# Mutating a nanobody against a Streptomyces NTF2 family protein

The target was a nuclear transport factor 2 family protein from Streptomyces, possibly one domain of a larger protein, and the binder was a nanobody. Every structure and every effect on binding described here was predicted by computation, not measured.

Target sequence: MTVEDFSEVTLRRQRVANDAMYAGDPEPFMAMWSRSEDVSLFGAFGPCKTGWPALSEVFRWVGGRFSNGAMRTEFEVVHAGTELAYTVGYERGELSVDGGPVGPVAIRVTQMYRAEEGQWRLIHRHGDFAPVDESPGR

Starting nanobody: QVQLVESGGGLVQVGGSLRLSCVVSGSVSSIKVMGWYRQAPGKRREMVADILGGGDTGYAGSVKGRFTISRDNAKKTSYLQMNNVKPEDTGVYYCRLISSGGYWGQGTQVTVSS

Predicted complex (target, then binder):
């Protein structure tokens, strides 16, 4: 079975899903996930969970908190092998959380995908808010 | 041995237009994402626009509606059309190719004069 092209199909679907999530609708994002027991989340808003039932509860909760999102994915790495793919980058823009004022948000995001039934399905997301960069700057 | 060469930078008046080009040369197995970034003096490099392999585009909020990214896959070229430019658009503009890692061009200066 031939898997869909990662950068032409999957990443486009990911952007549609992210737009919906940051507008308060998690369902397109959730539809991208594998339903297997080996999925995992280290969530930027706190939850660290494994297994689809737990992940789905988190996504409905966190998605319900979002509104008025103008968010965009900025890629640093895009890699697709035959069975695994991953992206590293940022989800960055402006967002309202829990009905609060719209404000700037930058989440560092790593996502891993597995080829399943001709699609790239999400199996892992790690998101966090970066600490202040203490490295020697220029 | 992948090289990215930007062109089209220069001086432009506020409210004017400028078109940047980026040509990718060398052996690249797959071009997944092409992007344009900019850096003003003393500031971090920021993403301006990108375009996926299938043509889907994304823009920074500060340029949305004014800038348009496009690509010609046959020519391995990305374009950034900058319209209605503002003083804050001044900076060095870098082309980036994201395949499995990232490649950067050397940059082209855009200066918006009042």
């Amino acid at each position: 079975m031939t898997v869909e092209d990662f950068s032409e199909v999957t990443l486009r679907r990911q952007r549609v899903a992210n737009d919906a999530m940051y507008a308060g609708d998690p369902e397109p994002f959730m539809a991208m996930w594998s339903r297997s027991e080996d999925v995992s989340l280290f969530g930027a808003f706190g939850p660290c969970k494994t297994g689809w039932p737990a992940l789905s509860e988190v996504f409905r909760w966190v998605g319900g908190r979002f509104s008025n999102g103008a968010m965009r994915t900025e890629f640093e790495v895009v890699h697709a092998g035959t069975e695994l793919a991953y992206t590293v980058g940022y989800e960055r823009g402006e967002l309202s959380v829990d009905g609060g004022p719209v404000g700037p948000v930058a989440i560092r995001v790593t996502q891993m995908y597995r080829a399943e039934e001709g699609q790239w399905r999400l199996i892992h997301r790690h998101g966090d808010f970066a600490p202040v960069d203490e490295s020697p700057g220029r | 041995q992948v090289q990215l060469v930007e062109s089209g930078g220069g001086l432009v008046q506020v409210g004017g237009s400028l078109r940047l080009s980026c040509v990718v040369s060398g052996s690249v197995s797959s071009i997944k994402v092409m992007g344009w970034y900019r850096q003003a003096p003393g500031k971090r490099r920021e993403m301006v626009a990108d375009i996926l392999g299938g043509g889907d585009t994304g823009y920074a909020g500060s340029v949305k509606g004014r800038f348009t990214i496009s690509r010609d896959n046959a020519k391995k070229t990305s374009y950034l059309q900058m319209n209605n430019v503002k003083p804050e658009d001044t900076g060095v503009y870098y082309c980036r190719l994201i395949s499995s890692g990232g490649y950067w061009g050397q940059g082209t200066q855009v200066t918006v004069s009042s």

Residues are numbered sequentially along each chain, not by an antibody scheme.

The starting design sat across a helix and the neighbouring strands of the target. On the helix, the nanobody's CDR1 residue K32 lay against target S7. From CDR2, D50 formed a salt bridge with R15, L52 touched L11 and R15, and D56 touched R12.

On the strands, the nanobody's V33 rested on F75, framework M47 lay against R72 and E74, and Y59 made a backbone hydrogen bond to R72. From CDR3, R96 paired with target E76, I98 covered F75 and V77, and S100 hydrogen-bonded to H79. This design served as the current lead until a variant outranked it.

Trial 1. L52→V and G58→Y in CDR2, with I98→E in CDR3, ranked far worse. The variant had no reliable pose, so its contacts could not be read. Shortening L52 and putting a charge where I98 had met the target's hydrophobic F75 and V77 were both plausible costs, but neither was isolated.

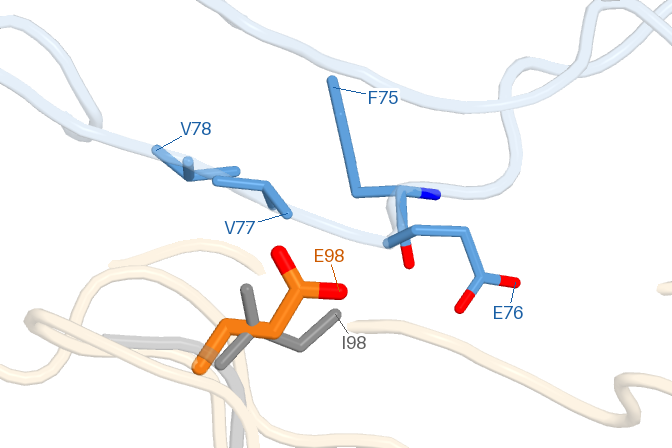
I98→E laid onto the earlier pose near target F75, E76, V77 and V78, with the old side chain gray, the new one orange and target residues blue. Throughout, dashed lines are the polar contacts of just the one model drawn; the discussion ignores those that don't recur across predictions.

Trial 2. S100→Y in CDR3 was predicted to be deleterious. Serine had hydrogen-bonded to target H79, whereas tyrosine only grazed V78. The large ring apparently gave up a polar contact without finding a surface to cover.

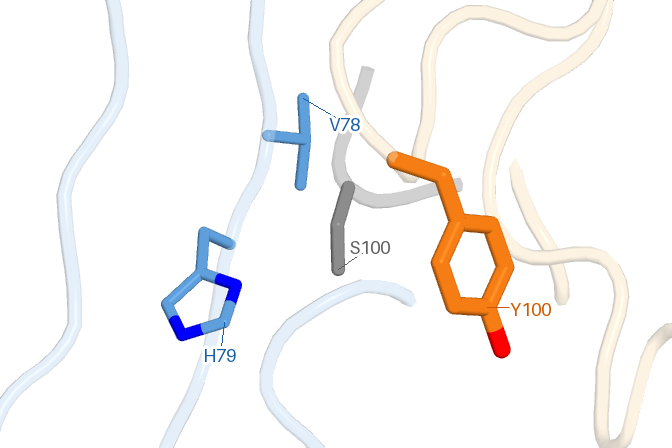
S100→Y beside target V78 and H79.

Trial 3. With S99→R, also in CDR3, the modelled interface deteriorated. Serine had brushed target V78, and arginine merely brushed V77 and V78. Valines offer a charge no partner, though such faint contacts explain little.

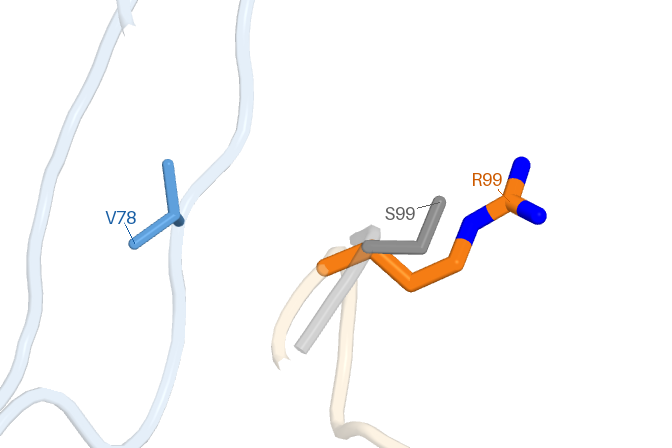
S99→R beside target V78.

Trial 4. K32→L in CDR1, with S100→D and G102→S in CDR3, was predicted to be neutral. L32 stayed against target S7, added a backbone hydrogen bond to it and reached V78, while S102 skimmed E76. The binder's G53 and R96 gained hydrogen bonds to S7 and the F75 backbone, respectively, but D100 held no stable contact. Gains and losses may have cancelled, and the starting design remained the current lead.

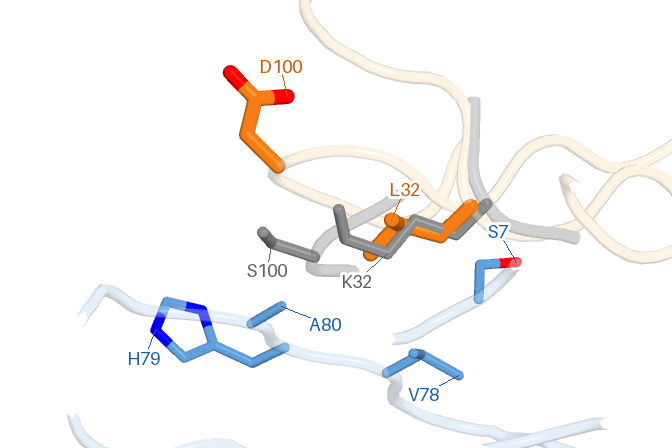
K32→L and S100→D with target S7, V78, H79 and A80.

Trial 5. D50→L in CDR2 was predicted to be strongly deleterious. Aspartate had formed a salt bridge with target R15, and with leucine the nanobody found no dependable pose. A hydrocarbon side chain cannot balance arginine's charge, which probably mattered in this arrangement.

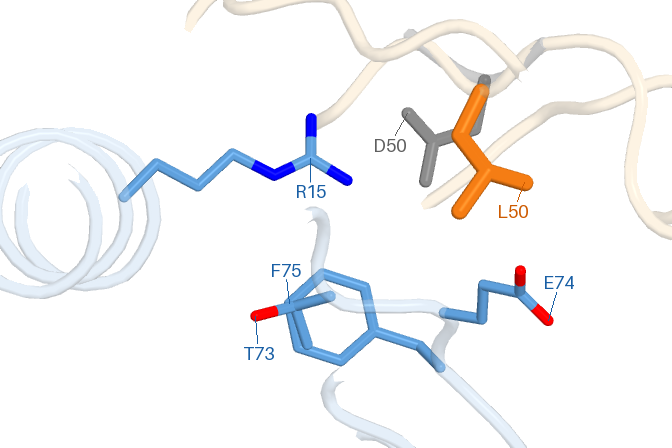
D50→L laid onto the earlier pose near target R15, T73, E74 and F75.

Trial 6. L52→S, by itself, ranked far worse. Leucine had nestled against target L11 and R15, whereas the serine variant could not be placed with confidence. A small polar group probably left that patch of helix uncovered.

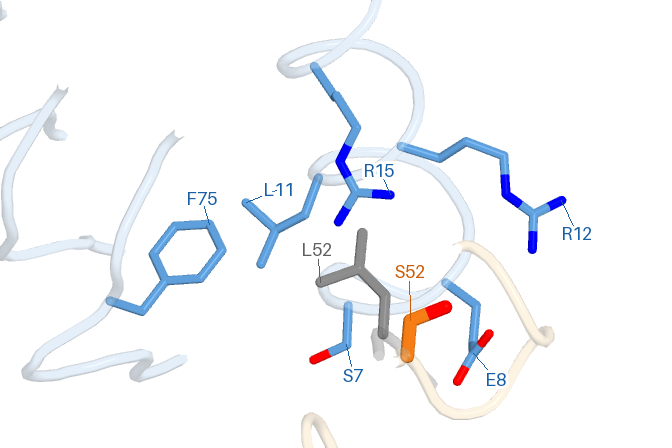
L52→S among target S7, E8, L11, R12, R15 and F75.

Trial 7. Combining V33→K in CDR1, G55→D in CDR2 and G102→S in CDR3 was predicted to be strongly deleterious. No trustworthy pose emerged. Neither glycine had held a lasting contact, but V33 had rested on target F75. A charge at that hydrophobic contact was a reasonable suspect, although losing G55's flexibility could also have hurt.

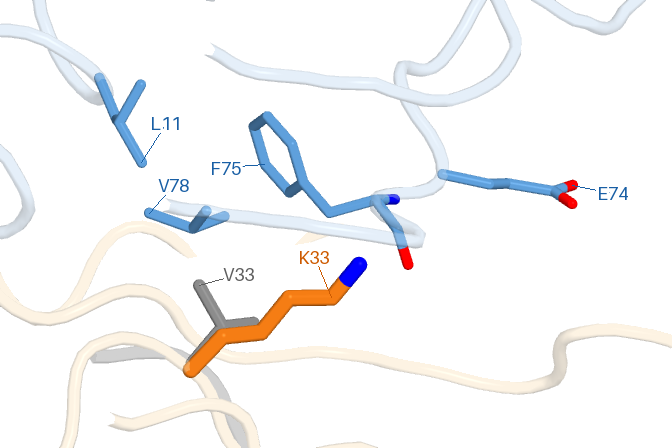
V33→K laid onto the earlier pose near target L11, E74, F75 and V78.

Trial 8. The modelled interface deteriorated sharply with L52→Y, G53→T and G54→N. L52 had lain against target L11 and R15, and both glycines had skimmed S7 and E8. Enlarging three consecutive CDR2 residues may have crowded the helix, but the pose was too uncertain to show this.

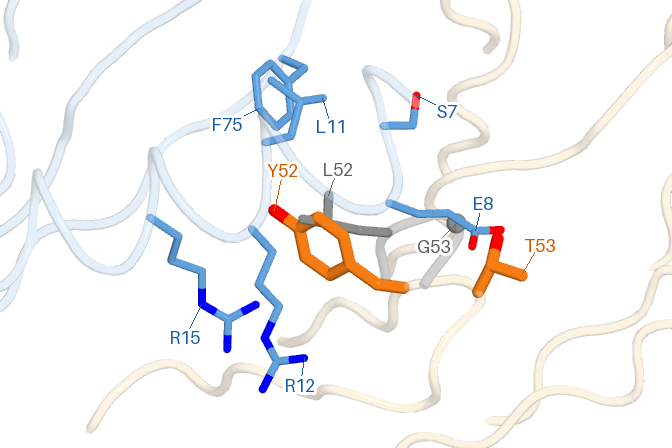
L52→Y and G53→T with target S7, E8, L11, R12, R15 and F75.

Trial 9. G53→S and T57→Y in CDR2, with S100→D in CDR3, ranked better. Serine's hydroxyl offered a small polar group to the helix, and S53 hydrogen-bonded to target S7, which glycine had only brushed. Y57, like threonine before it, scarcely reached R15. D100 kept the hydrogen bond to H79, settled against that residue and paired backbone to backbone with V78. The binder's K32 also bonded to the V78 backbone, while R96 lost its bond to the E76 backbone. No single mutation could take the credit, and D100 had made none of these contacts in trial 4. All three were carried into the current lead.

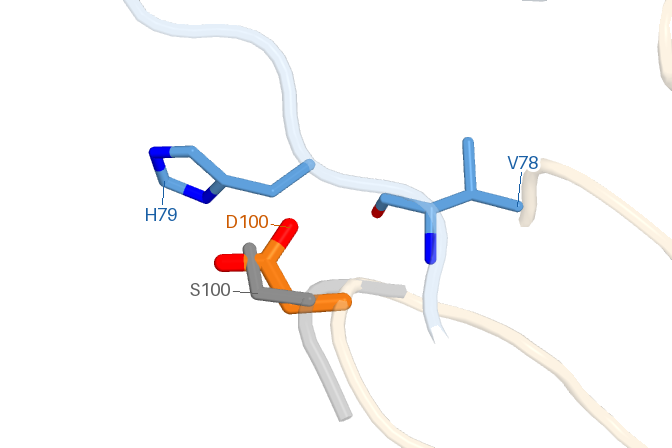
S100→D beside target V78 and H79.

Trial 10. G58→D in CDR2 was predicted to be beneficial. Glycine had only grazed target R15 and R72, whereas aspartate lay against R72, and the binder's D56 gained a salt bridge with R12. A short acidic side chain plausibly suited this arginine-rich surface. D58 joined the current lead.

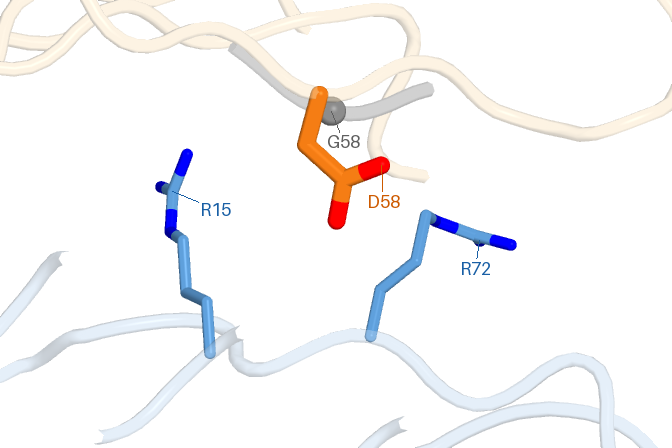
G58→D with target R15 and R72.

Trial 11. D56→E, D58→Y and Y59→Q, all in CDR2, ranked worse. D56 had formed salt bridges with target R12 and R15, and E56 kept only the one to R12. Q59 lost tyrosine's faint touch on R72. Y58 retained the R72 contact and spread onto R15 and D19, hydrogen-bonding to both. Those additions did not rescue the set, perhaps because it left less negative charge near the arginines.

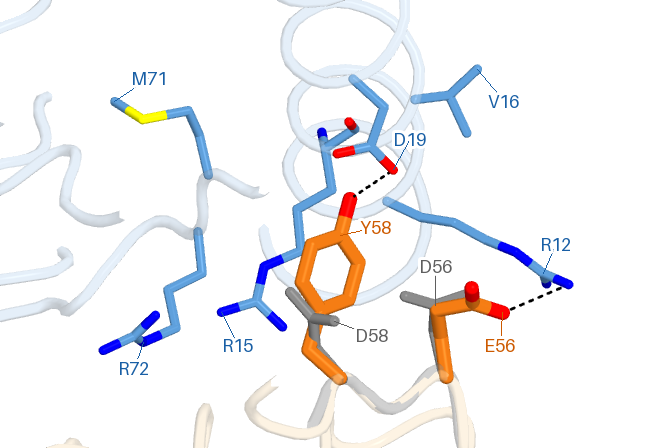
D58→Y and D56→E with target R12, R15, V16, D19 and R72.

Trial 12. L52→F and S53→F in CDR2, with G102→D in CDR3, were together predicted to be strongly deleterious. The nanobody adopted a different pose. Position 52 moved from target L11, R12 and R15 to R12, R15 and V16, and position 53 traded its hydrogen bond with S7 for a glancing contact with D19. D102 lost glycine's slight touch on E76. The adjacent rings may have been too bulky for the original fit.

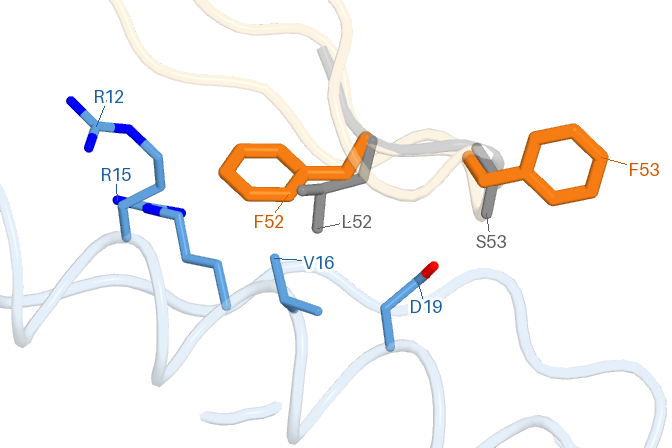
L52→F and S53→F near target R12, R15, V16 and D19, with the old binder laid onto the new pose.

Trial 13. Under Y57→E and D58→E, the modelled interface deteriorated. E57 lost tyrosine's light contact with target R15. E58 stayed on R72, formed a salt bridge with R15 and bonded to the T73 backbone, but its longer reach brought it near the like-charged D19. Although the binder's L52 gained contact with F75, V33 and R96 lost theirs, and R44 left target R92. More acid was not automatically helpful, possibly because of that repulsion and the shifted packing.

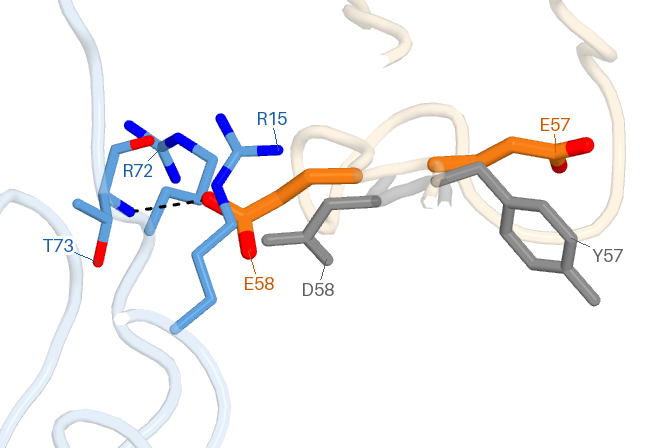
D58→E and Y57→E with target R15, R72 and T73.

Trial 14. L52→F alone ranked far worse. Phenylalanine kept target L11 and R15 but exchanged R12 for S7. The binder's G54 gained a backbone bond to E8, and D58 gained contact with R15 and a salt bridge with R72. However, V33 came off F75, M47 came off R72, and D50 lost its salt bridge with R15. Taken with trial 6, this suggested that the site needed leucine's size and shape as well as its hydrophobicity.

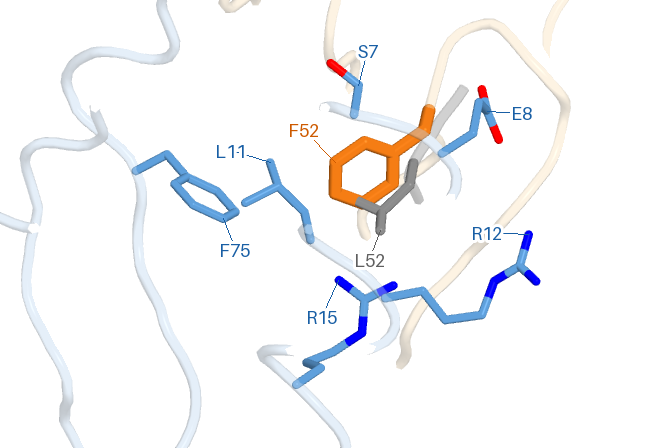
L52→F among target S7, E8, L11, R12, R15 and F75.

Trial 15. V33→I in CDR1 and D56→P in CDR2 ranked better. The slightly larger I33 stayed on target F75. P56 gave up aspartate's salt bridges with R12 and R15 and made a backbone hydrogen bond to R12. Around it, the binder's Y57 now lay across L11, R12, R15 and F75, and L52 shifted from L11 to E8. Framework R44 and M47 gained a salt bridge and a backbone bond, respectively, with target E74, while K32 left S7 and D50 lost its bridge to R15. Proline may have stiffened the loop in a useful shape, though its effect was not separated from isoleucine's. Both mutations entered the current lead.

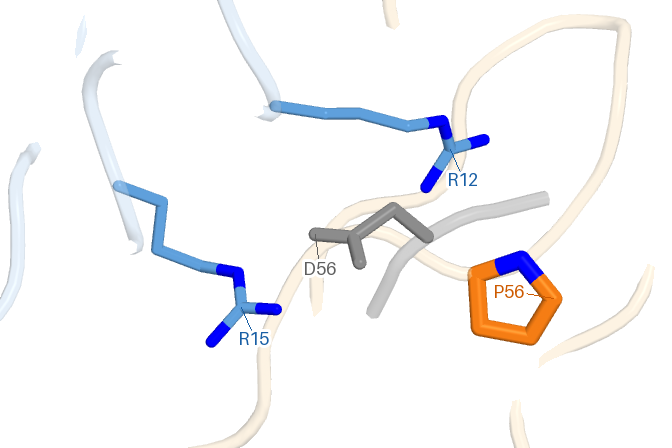
D56→P beside target R12 and R15.

Trial 16. P56→A with Y57→F was predicted to be strongly deleterious. A56 touched target R12 without proline's backbone bond. F57 held no stable contact, whereas tyrosine had covered the helix and F75 and hydrogen-bonded to L11 and R15. The binder's K32, D50 and L52 regained their earlier contacts, but Y37, R44 and M47 lost interactions with target E74. Removing proline's rigidity, tyrosine's hydroxyl or both may have undone the new arrangement.

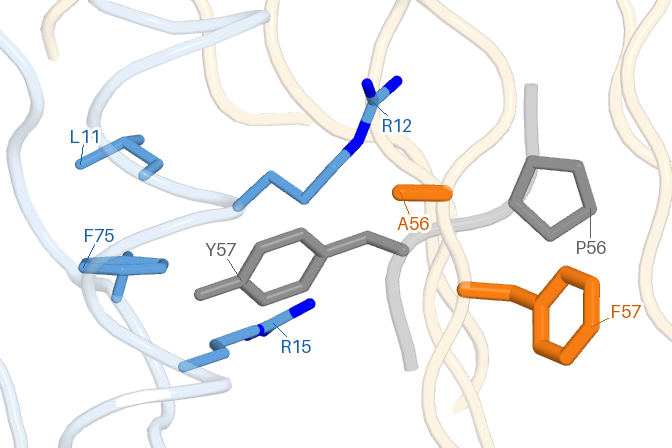
Y57→F and P56→A with target L11, R12, R15 and F75.

The best design overall came from trial 15 and carried V33→I, G53→S, D56→P, T57→Y, G58→D and S100→D. It ranked far better than the start, and its interface was predicted with confidence.

Final nanobody: QVQLVESGGGLVQVGGSLRLSCVVSGSVSSIKIMGWYRQAPGKRREMVADILSGGPYDYAGSVKGRFTISRDNAKKTSYLQMNNVKPEDTGVYYCRLISDGGYWGQGTQVTVSS

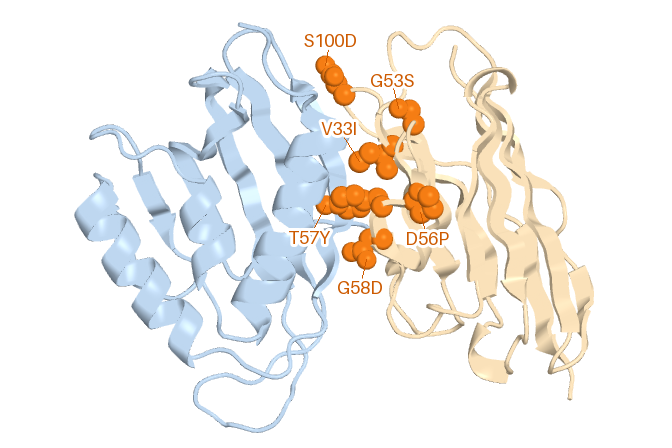
The whole final complex, with the target pale blue, the binder pale orange and side chains that differ from the start as orange spheres.

The predictions favored a closely fitted CDR2 along the target's helix. That meant leucine at binder position 52, a small polar S53 and the backbones of G54, G55 and P56 bonding to E8 and R12, and tyrosine at 57 spanning the helix and F75. A short acid at 58 suited target R72.

On the strands, they favored hydrophobic I33 and I98 around F75, basic R44 and R96 opposite E74 and E76, and M47 against R72 and E74. At position 100, serine or aspartate could hydrogen-bond to H79. Several of these preferences rested on contacts or grouped mutations alone.

The predictions disfavored serine or phenylalanine at 52, tyrosine at 100 and arginine at 99. Leucine at 50 fared badly in the starting pose, even though the final design did without that salt bridge. More tentatively, they argued against charges facing F75, a longer acid reaching toward target D19, and replacing P56 and Y57 together.